Designing a minibinder for the Slx1 endonuclease

The surface this binder covers on Slx1, a structure-specific endonuclease subunit from Apis, is built from helices, a short stretch of strand and nearby loops. It mixes aromatic and aliphatic side chains with many arginines and lysines and a few acidic and neutral polar groups.

Target sequence: MENSEVIEHFYGVYLLYSMNPQFKGRIYVGFTVDPCRRLKEHNAGKEHKGARKTSDKGPWNMVLIIHGFLNKTSALRFEWAWQHPHKSRRLKHIYVSNAKKKLQQKRKIRFHLSVLSEMLKIGPWCRLPLTIRWLDYEFYEEYYSLVAS

Starting binder, 70 residues: SVEEEMSREEAIELAQKFVDVRLNGGAPGKSLFELSPEQEAEVLKIVRKARDFDELFDLFDKFAARVAAQ

Backbone model:
Amino acid sequence: MENSEVIEHFYGVYLLYSMNPQFKGRIYVGFTVDPCRRLKEHNAGKEHKGARKTSDKGPWNMVLIIHGFLNKTSALRFEWAWQHPHKSRRLKHIYVSNAKKKLQQKRKIRFHLSVLSEMLKIGPWCRLPLTIRWLDYEFYEEYYSLVAS
Amino acid sequence: SVEEEMSREEAIELAQKFVDVRLNGGAPGKSLFELSPEQEAEVLKIVRKARDFDELFDLFDKFAARVAAQ
């Protein structure tokens, strides 16, 4: 197989926020190569390729997407760590305190933005050419207040 | 250990994503690869073998390469 060619692909790890008042504060972290299609799938439910955890909690809004991963496997590693900071070797030392657990329970979006900011500071992720594409400006301001602190 | 931190369902789903990378090349709209019962058993052996998640991801990458070569 001749794989000397560099093929640029979009590998994105994204954050959804539920716009449904009955599920206020619900979020979802996922991976996609096509964010527009994937958001439509989540809003259509599991019977139309949506995820079980997002079904019937829509409509969903995409807050941001991280991209610039060199391959799909690198993006999958990032997605897992962001979904499970308490299980990640590089993150779990930060997320054992009761204050962080309370933040996760009460302010899920702020918690996940905090996790993202920590992930981008540490190896291997700090060495990757990652870009945050913001799709929701309210959360953009919240994120950069976390980074400044 | 990894086995204490990852359910059977989580392991199968994650392994399916690793295989999907190699078979679909990131093509939009493709369904996740469905593992055979033998492949699911191999995935669970990997979860028991892996000492941490870094090793798990390396083993899943190798597993996906083997499956994609079939």

All structures and binding outcomes here come from computer prediction, with nothing measured in an experiment. The starting design has no reliable placement on the target. Each round applies one or two mutations to the running best and compares the variant with it.

Round 1. Problem: Does D58→E, in the binder's third helix, raise, lower or preserve predicted binding? Solution: It preserves it. Glutamate keeps the negative charge and reaches one carbon further, but neither version settles convincingly on the target, so there are no contacts to compare. The starting design remains the running best.

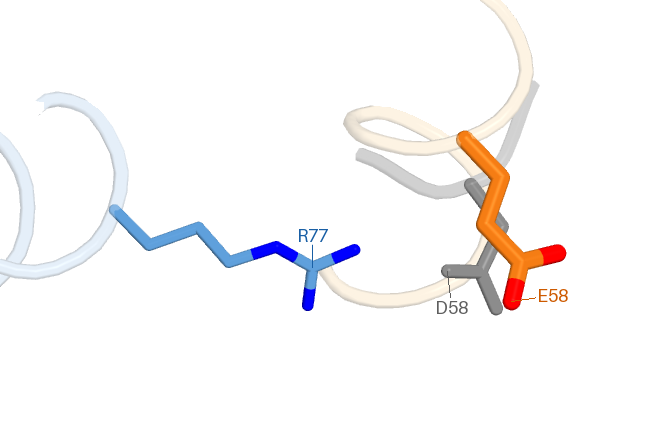
D58→E with target R77, showing the old side chain in gray, the new one in orange and the target in blue. The close-ups each come from a single predicted structure, whose polar contacts are dashed; the description keeps to bonds found in a majority of the models.

Round 2. Problem: Is the variant with F18→Y in the first helix and A27→E in a loop predicted to be the better binder? Solution: Yes, predicted better. The binder now takes a definite position, with Y18 against target L76 and E27 in a salt bridge with target R37. An acid suits that arginine and a ring suits the leucine, though either mutation could be responsible. Both carry forward.

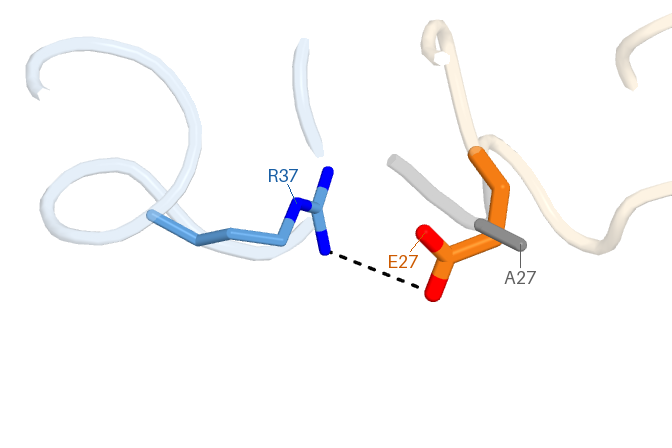
A27→E with target R37, the old binder laid onto the new pose.

Round 3. Problem: How do F57→W and D61→E, both in the third helix, rate as changes to binding? Solution: Harmful, the prediction says. Binder F57 had rested against target R77 and W80, while binder D61 touched and hydrogen-bonded to target T73. The variant has no dependable placement. Both replacements are larger and may crowd a close fit. Neither is kept.

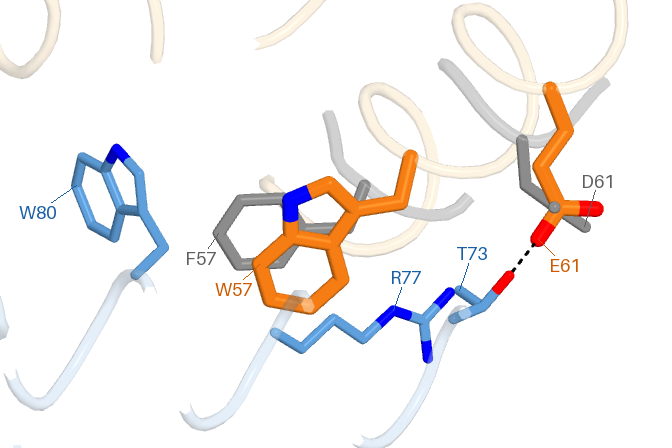
F57→W and D61→E with target T73, R77 and W80.

Round 4. Problem: Is the I12→L variant, altered in the first helix, a stronger binder than the running best? Solution: Yes, predicted far stronger. Neither side chain makes lasting contact with the target. Elsewhere, binder K30 gains a salt bridge with target E41 but also approaches the like-charged target R37. These contacts do not readily explain so large a gain; leucine, which favors helices more than isoleucine does, may steady the binder's fold. L12 carries forward.

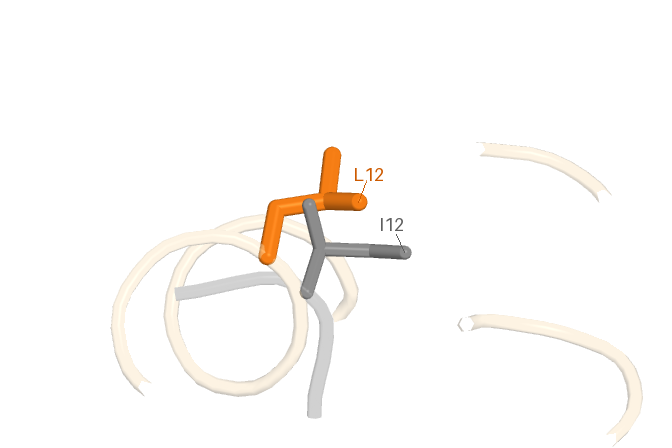
I12→L, with no target residue near enough to draw.

Round 5. Problem: Would you keep or drop the variant with the loop mutations E5→D and E27→M? Solution: Drop it; predicted binding suffers badly. Binder E5 had a backbone hydrogen bond with target K87, and binder E27 lay against target V33 while pairing with R37. Now the binder cannot be placed with confidence. Methionine cannot form that salt bridge, a plausible cause, though the shorter acid at position 5 may contribute.

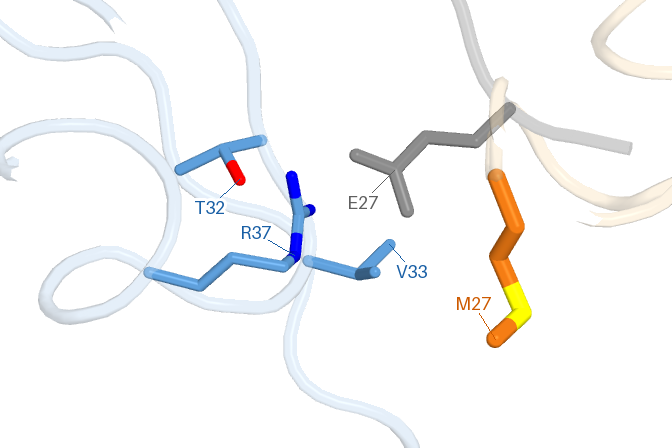
E27→M with target T32, V33 and R37, the variant laid onto the earlier design's pose.

Round 6. Problem: Does F53→L, in the third helix, raise, lower or preserve predicted binding? Solution: It lowers it sharply. Leucine still meets target W80, as phenylalanine did, and binder M6 now joins it there, but binder D54 loses its salt bridge with target R89. The broad aromatic ring may hold this end of the helix where the neighboring acid can reach its partner. F53 stays.

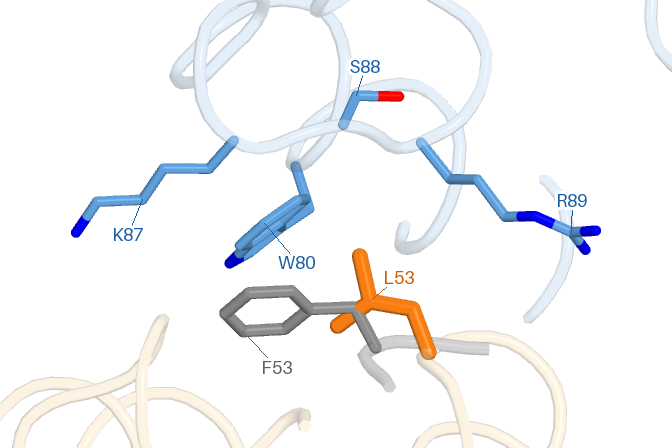
F53→L with target W80, K87, S88 and R89.

Round 7. Problem: Is the variant with L14→I in the first helix and K30→Q in the loop predicted to be the better binder? Solution: Yes, predicted better. Binder L14 had leaned on target W80, which I14 only grazes. Binder K30 had paired with target E41 while sitting near the positive R37; Q30 just brushes both. Binder V21 gains a backbone hydrogen bond with target K72, and binder E27 gains contact with target F31. Relief from repulsion may outweigh the lost salt bridge, although this round cannot separate the mutations. Both carry forward.

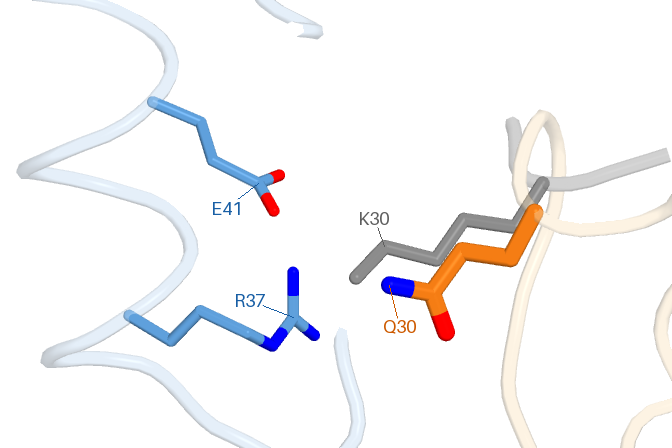
K30→Q with target R37 and E41.

Round 8. Problem: How do Y18→R in the first helix and E27→F in the loop rate as changes to binding? Solution: Very harmful, by prediction. Binder Y18 had covered target T73 and L76. Binder E27 had nestled against target F31 and T32, hydrogen-bonded to T32 and the V33 backbone, and paired with R37. The variant finds no convincing position. Phenylalanine cannot supply those polar bonds, and arginine brings charge to a largely nonpolar spot, so either could be at fault. Both are discarded.

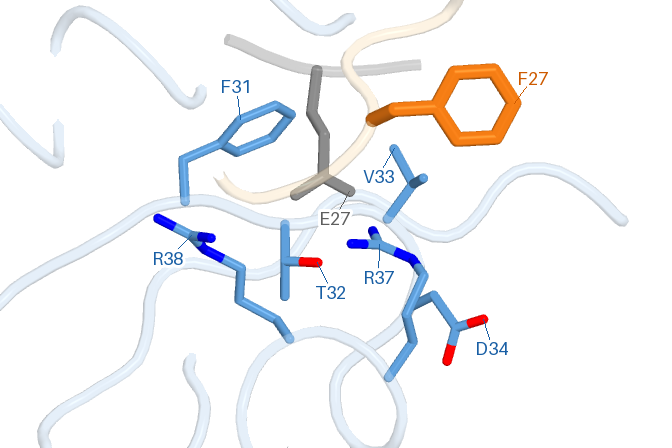
E27→F with target F31 through D34, R37 and R38, the variant laid onto the earlier design's pose.

Round 9. Problem: Is the Q30→K loop variant a stronger binder than the running best? Solution: No, predicted far weaker. Where glutamine skimmed target R37 and E41, lysine puts a positive charge near R37 without recovering its earlier bridge to E41. Repulsion is the likely cost. This reversal isolates position 30 and shows that glutamine is favored over lysine with I14 in place. Q30 stays.

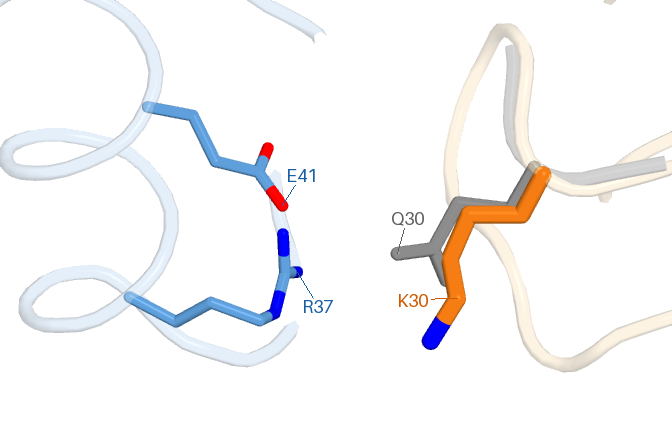
Q30→K with target R37 and E41.

Round 10. Problem: Would you keep or drop the variant with V21→Y in the first helix and P28→W in the loop? Solution: Drop it; modelled binding suffers greatly. Binder V21 had fitted against target K72 and L76, with a backbone hydrogen bond to K72, and binder P28 sat on target F31. No reliable arrangement survives. The large rings may not fit, and losing proline may also loosen the loop.

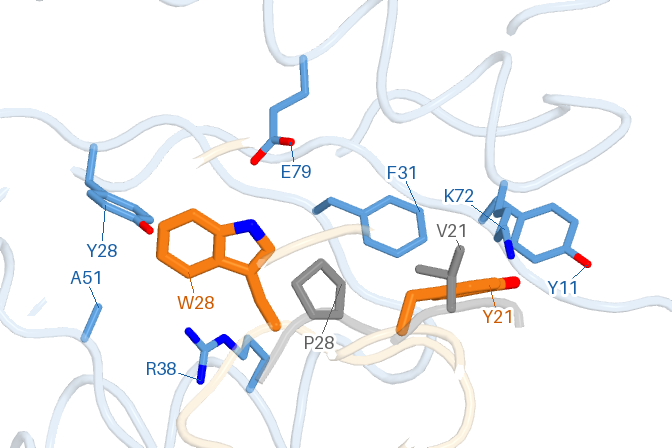
V21→Y and P28→W with target residues including F31, R38, K72 and E79.

Round 11. Problem: Does V21→Q alone raise, lower or preserve predicted binding? Solution: It lowers it steeply. With glutamine replacing the valine that met target K72 and L76, the binder has no well-defined placement. Glutamine, like tyrosine, is longer and more polar than valine, which suggests that this spot suits a compact, nonpolar side chain. V21 stays.

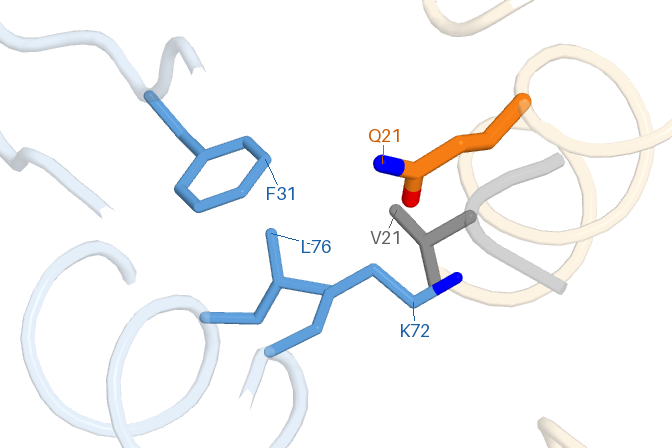
V21→Q with target F31, K72 and L76.

Round 12. Problem: Is the variant with Y18→L in the first helix and F53→L in the third predicted to be the better binder? Solution: No, predicted far worse. Binder L18 still covers target T73 and L76, while L53 keeps target W80 but loses K87. Binder M6 and I14 gain contact with W80, and binder E27 trades packing against target F31 for R37. The backbone hydrogen bond from binder G26 to target K72 disappears, as does the salt bridge from binder D58 to target R77. Since F53→L was already damaging alone, the effect of Y18→L is uncertain. Neither is kept.

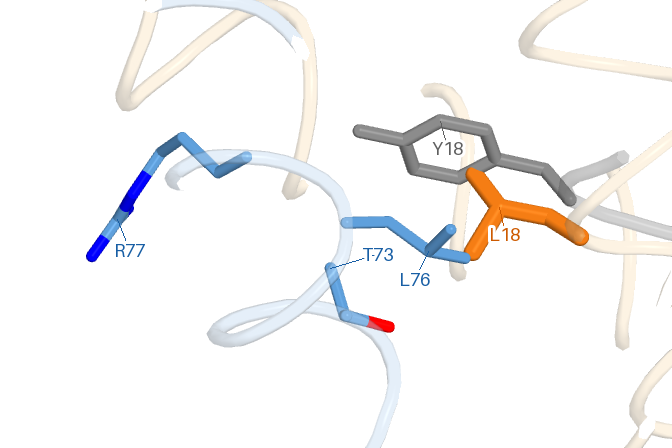
Y18→L with target T73, L76 and R77.

Round 13. Problem: How does the loop mutation N24→K rate as a change to binding? Solution: Most likely neutral, going by the prediction. Neither residue engages the target consistently, which may be why the added charge is tolerated. Binder E27 loses contact with target F31, and binder D61 with target T73, at no evident cost. The running best keeps N24.

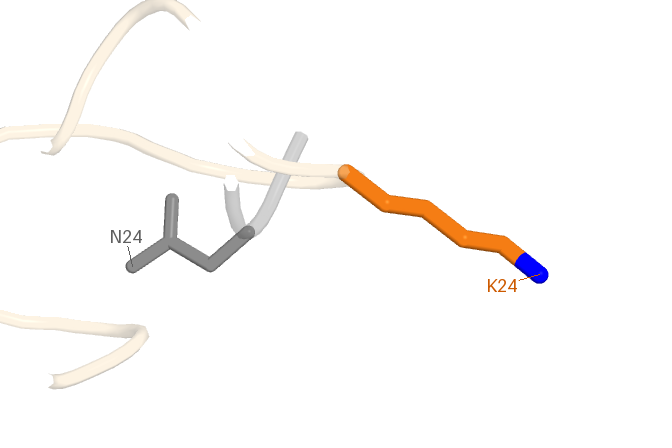
N24→K, with no target residue near enough to draw.

Round 14. Problem: Is the Q30→F loop variant a stronger binder than the running best? Solution: No, predicted much weaker. Glutamine's light touch on target R37 and E41 gives way to a ring resting on target K49. Meanwhile binder G26 loses its backbone hydrogen bond with target K72, and binder E27 leaves target F31. The new contact may pull the loop out of position, so being uncharged is apparently not enough here. Q30 stays.

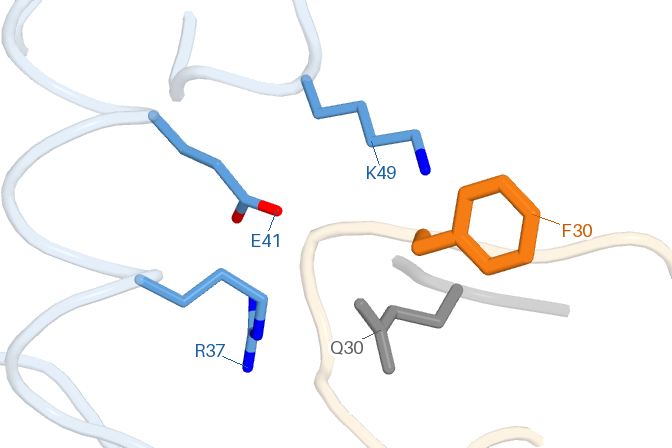
Q30→F with target R37, E41 and K49.

Round 15. Problem: Would you keep or drop the variant with E27→Q in the loop and D61→S in the third helix? Solution: Drop it; computed binding falls a long way. Binder Q27 hydrogen-bonds to target T32 and R37 and lies against R37, but lacks glutamate's salt bridge and its contacts with F31 and the V33 backbone. Binder S61 scarcely reaches target T73, where D61 had rested. Binder V21 picks up target F31 and binder Q30 engages target K49, while G26 loses its bond to target K72. The missing charge at 27 is a plausible cause, but position 61 may share the blame.

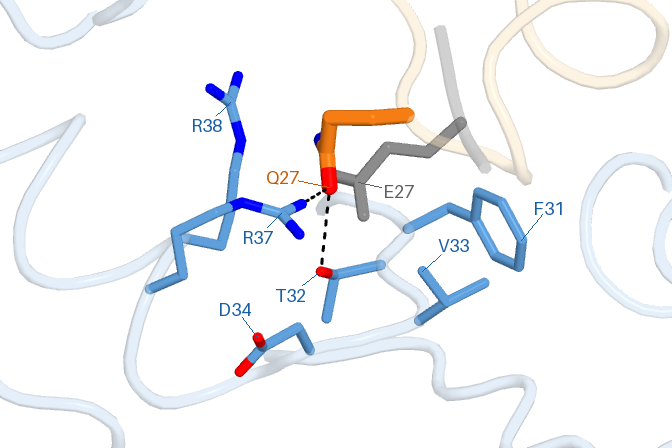
E27→Q with target F31 through D34, R37 and R38.

Round 16. Problem: Do E27→D in the loop and D54→G in the third helix raise, lower or preserve predicted binding? Solution: They lower it greatly. Binder D27 hydrogen-bonds to target T32 and touches V33, but the shorter acid no longer bridges to R37. Binder D54 had salt bridges with target R89 and R90 and a backbone hydrogen bond with R77; glycine merely grazes R77 and may weaken the helix. Binder G26 also loses its bond to target K72. Either mutation could explain the decline, and neither is kept.

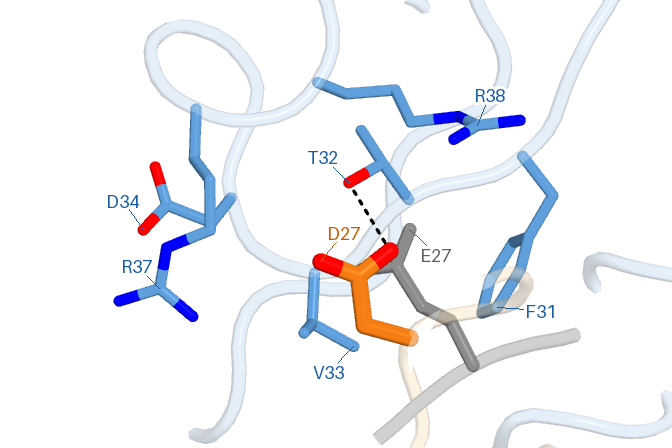
E27→D with target F31 through D34, R37 and R38.

The overall best is the design from round 7. It carries I12→L, L14→I, F18→Y, A27→E and K30→Q, has a confidently modelled interface, and is predicted to bind far better than the start.

Final sequence: SVEEEMSREEALEIAQKYVDVRLNGGEPGQSLFELSPEQEAEVLKIVRKARDFDELFDLFDKFAARVAAQ

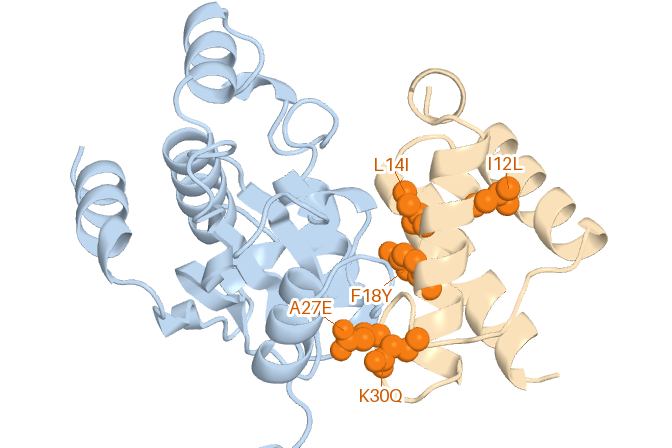
The whole final complex, with the target in pale blue, the binder in pale orange and side chains that differ from the start as orange spheres.

For this target, the predictions favor nonpolar packing bordered by acids that meet its arginines. Binder Y18 and a compact V21 cover target L76, while phenylalanines at binder 53 and 57 meet target W80. Binder E27 pairs with target R37, binder D54 with target R89 and R90, and binder D58 with target R77. Glutamate appears to offer both the charge and the reach needed at 27, although that position is never changed alone. In support, binder K17 pairs with target E79, binder P28 rests on target F31, and the binder backbone at V21, G25 and G26 holds target K72.

The predictions also favor leucine at binder position 12, away from the interface, and glutamine at 30, on its edge. They argue against lysine or phenylalanine at 30, glutamine at 21 and leucine at 53. More tentatively, because those mutations come in pairs, they discourage replacing E27 or D54 and enlarging the side chains at 28, 57 and 61.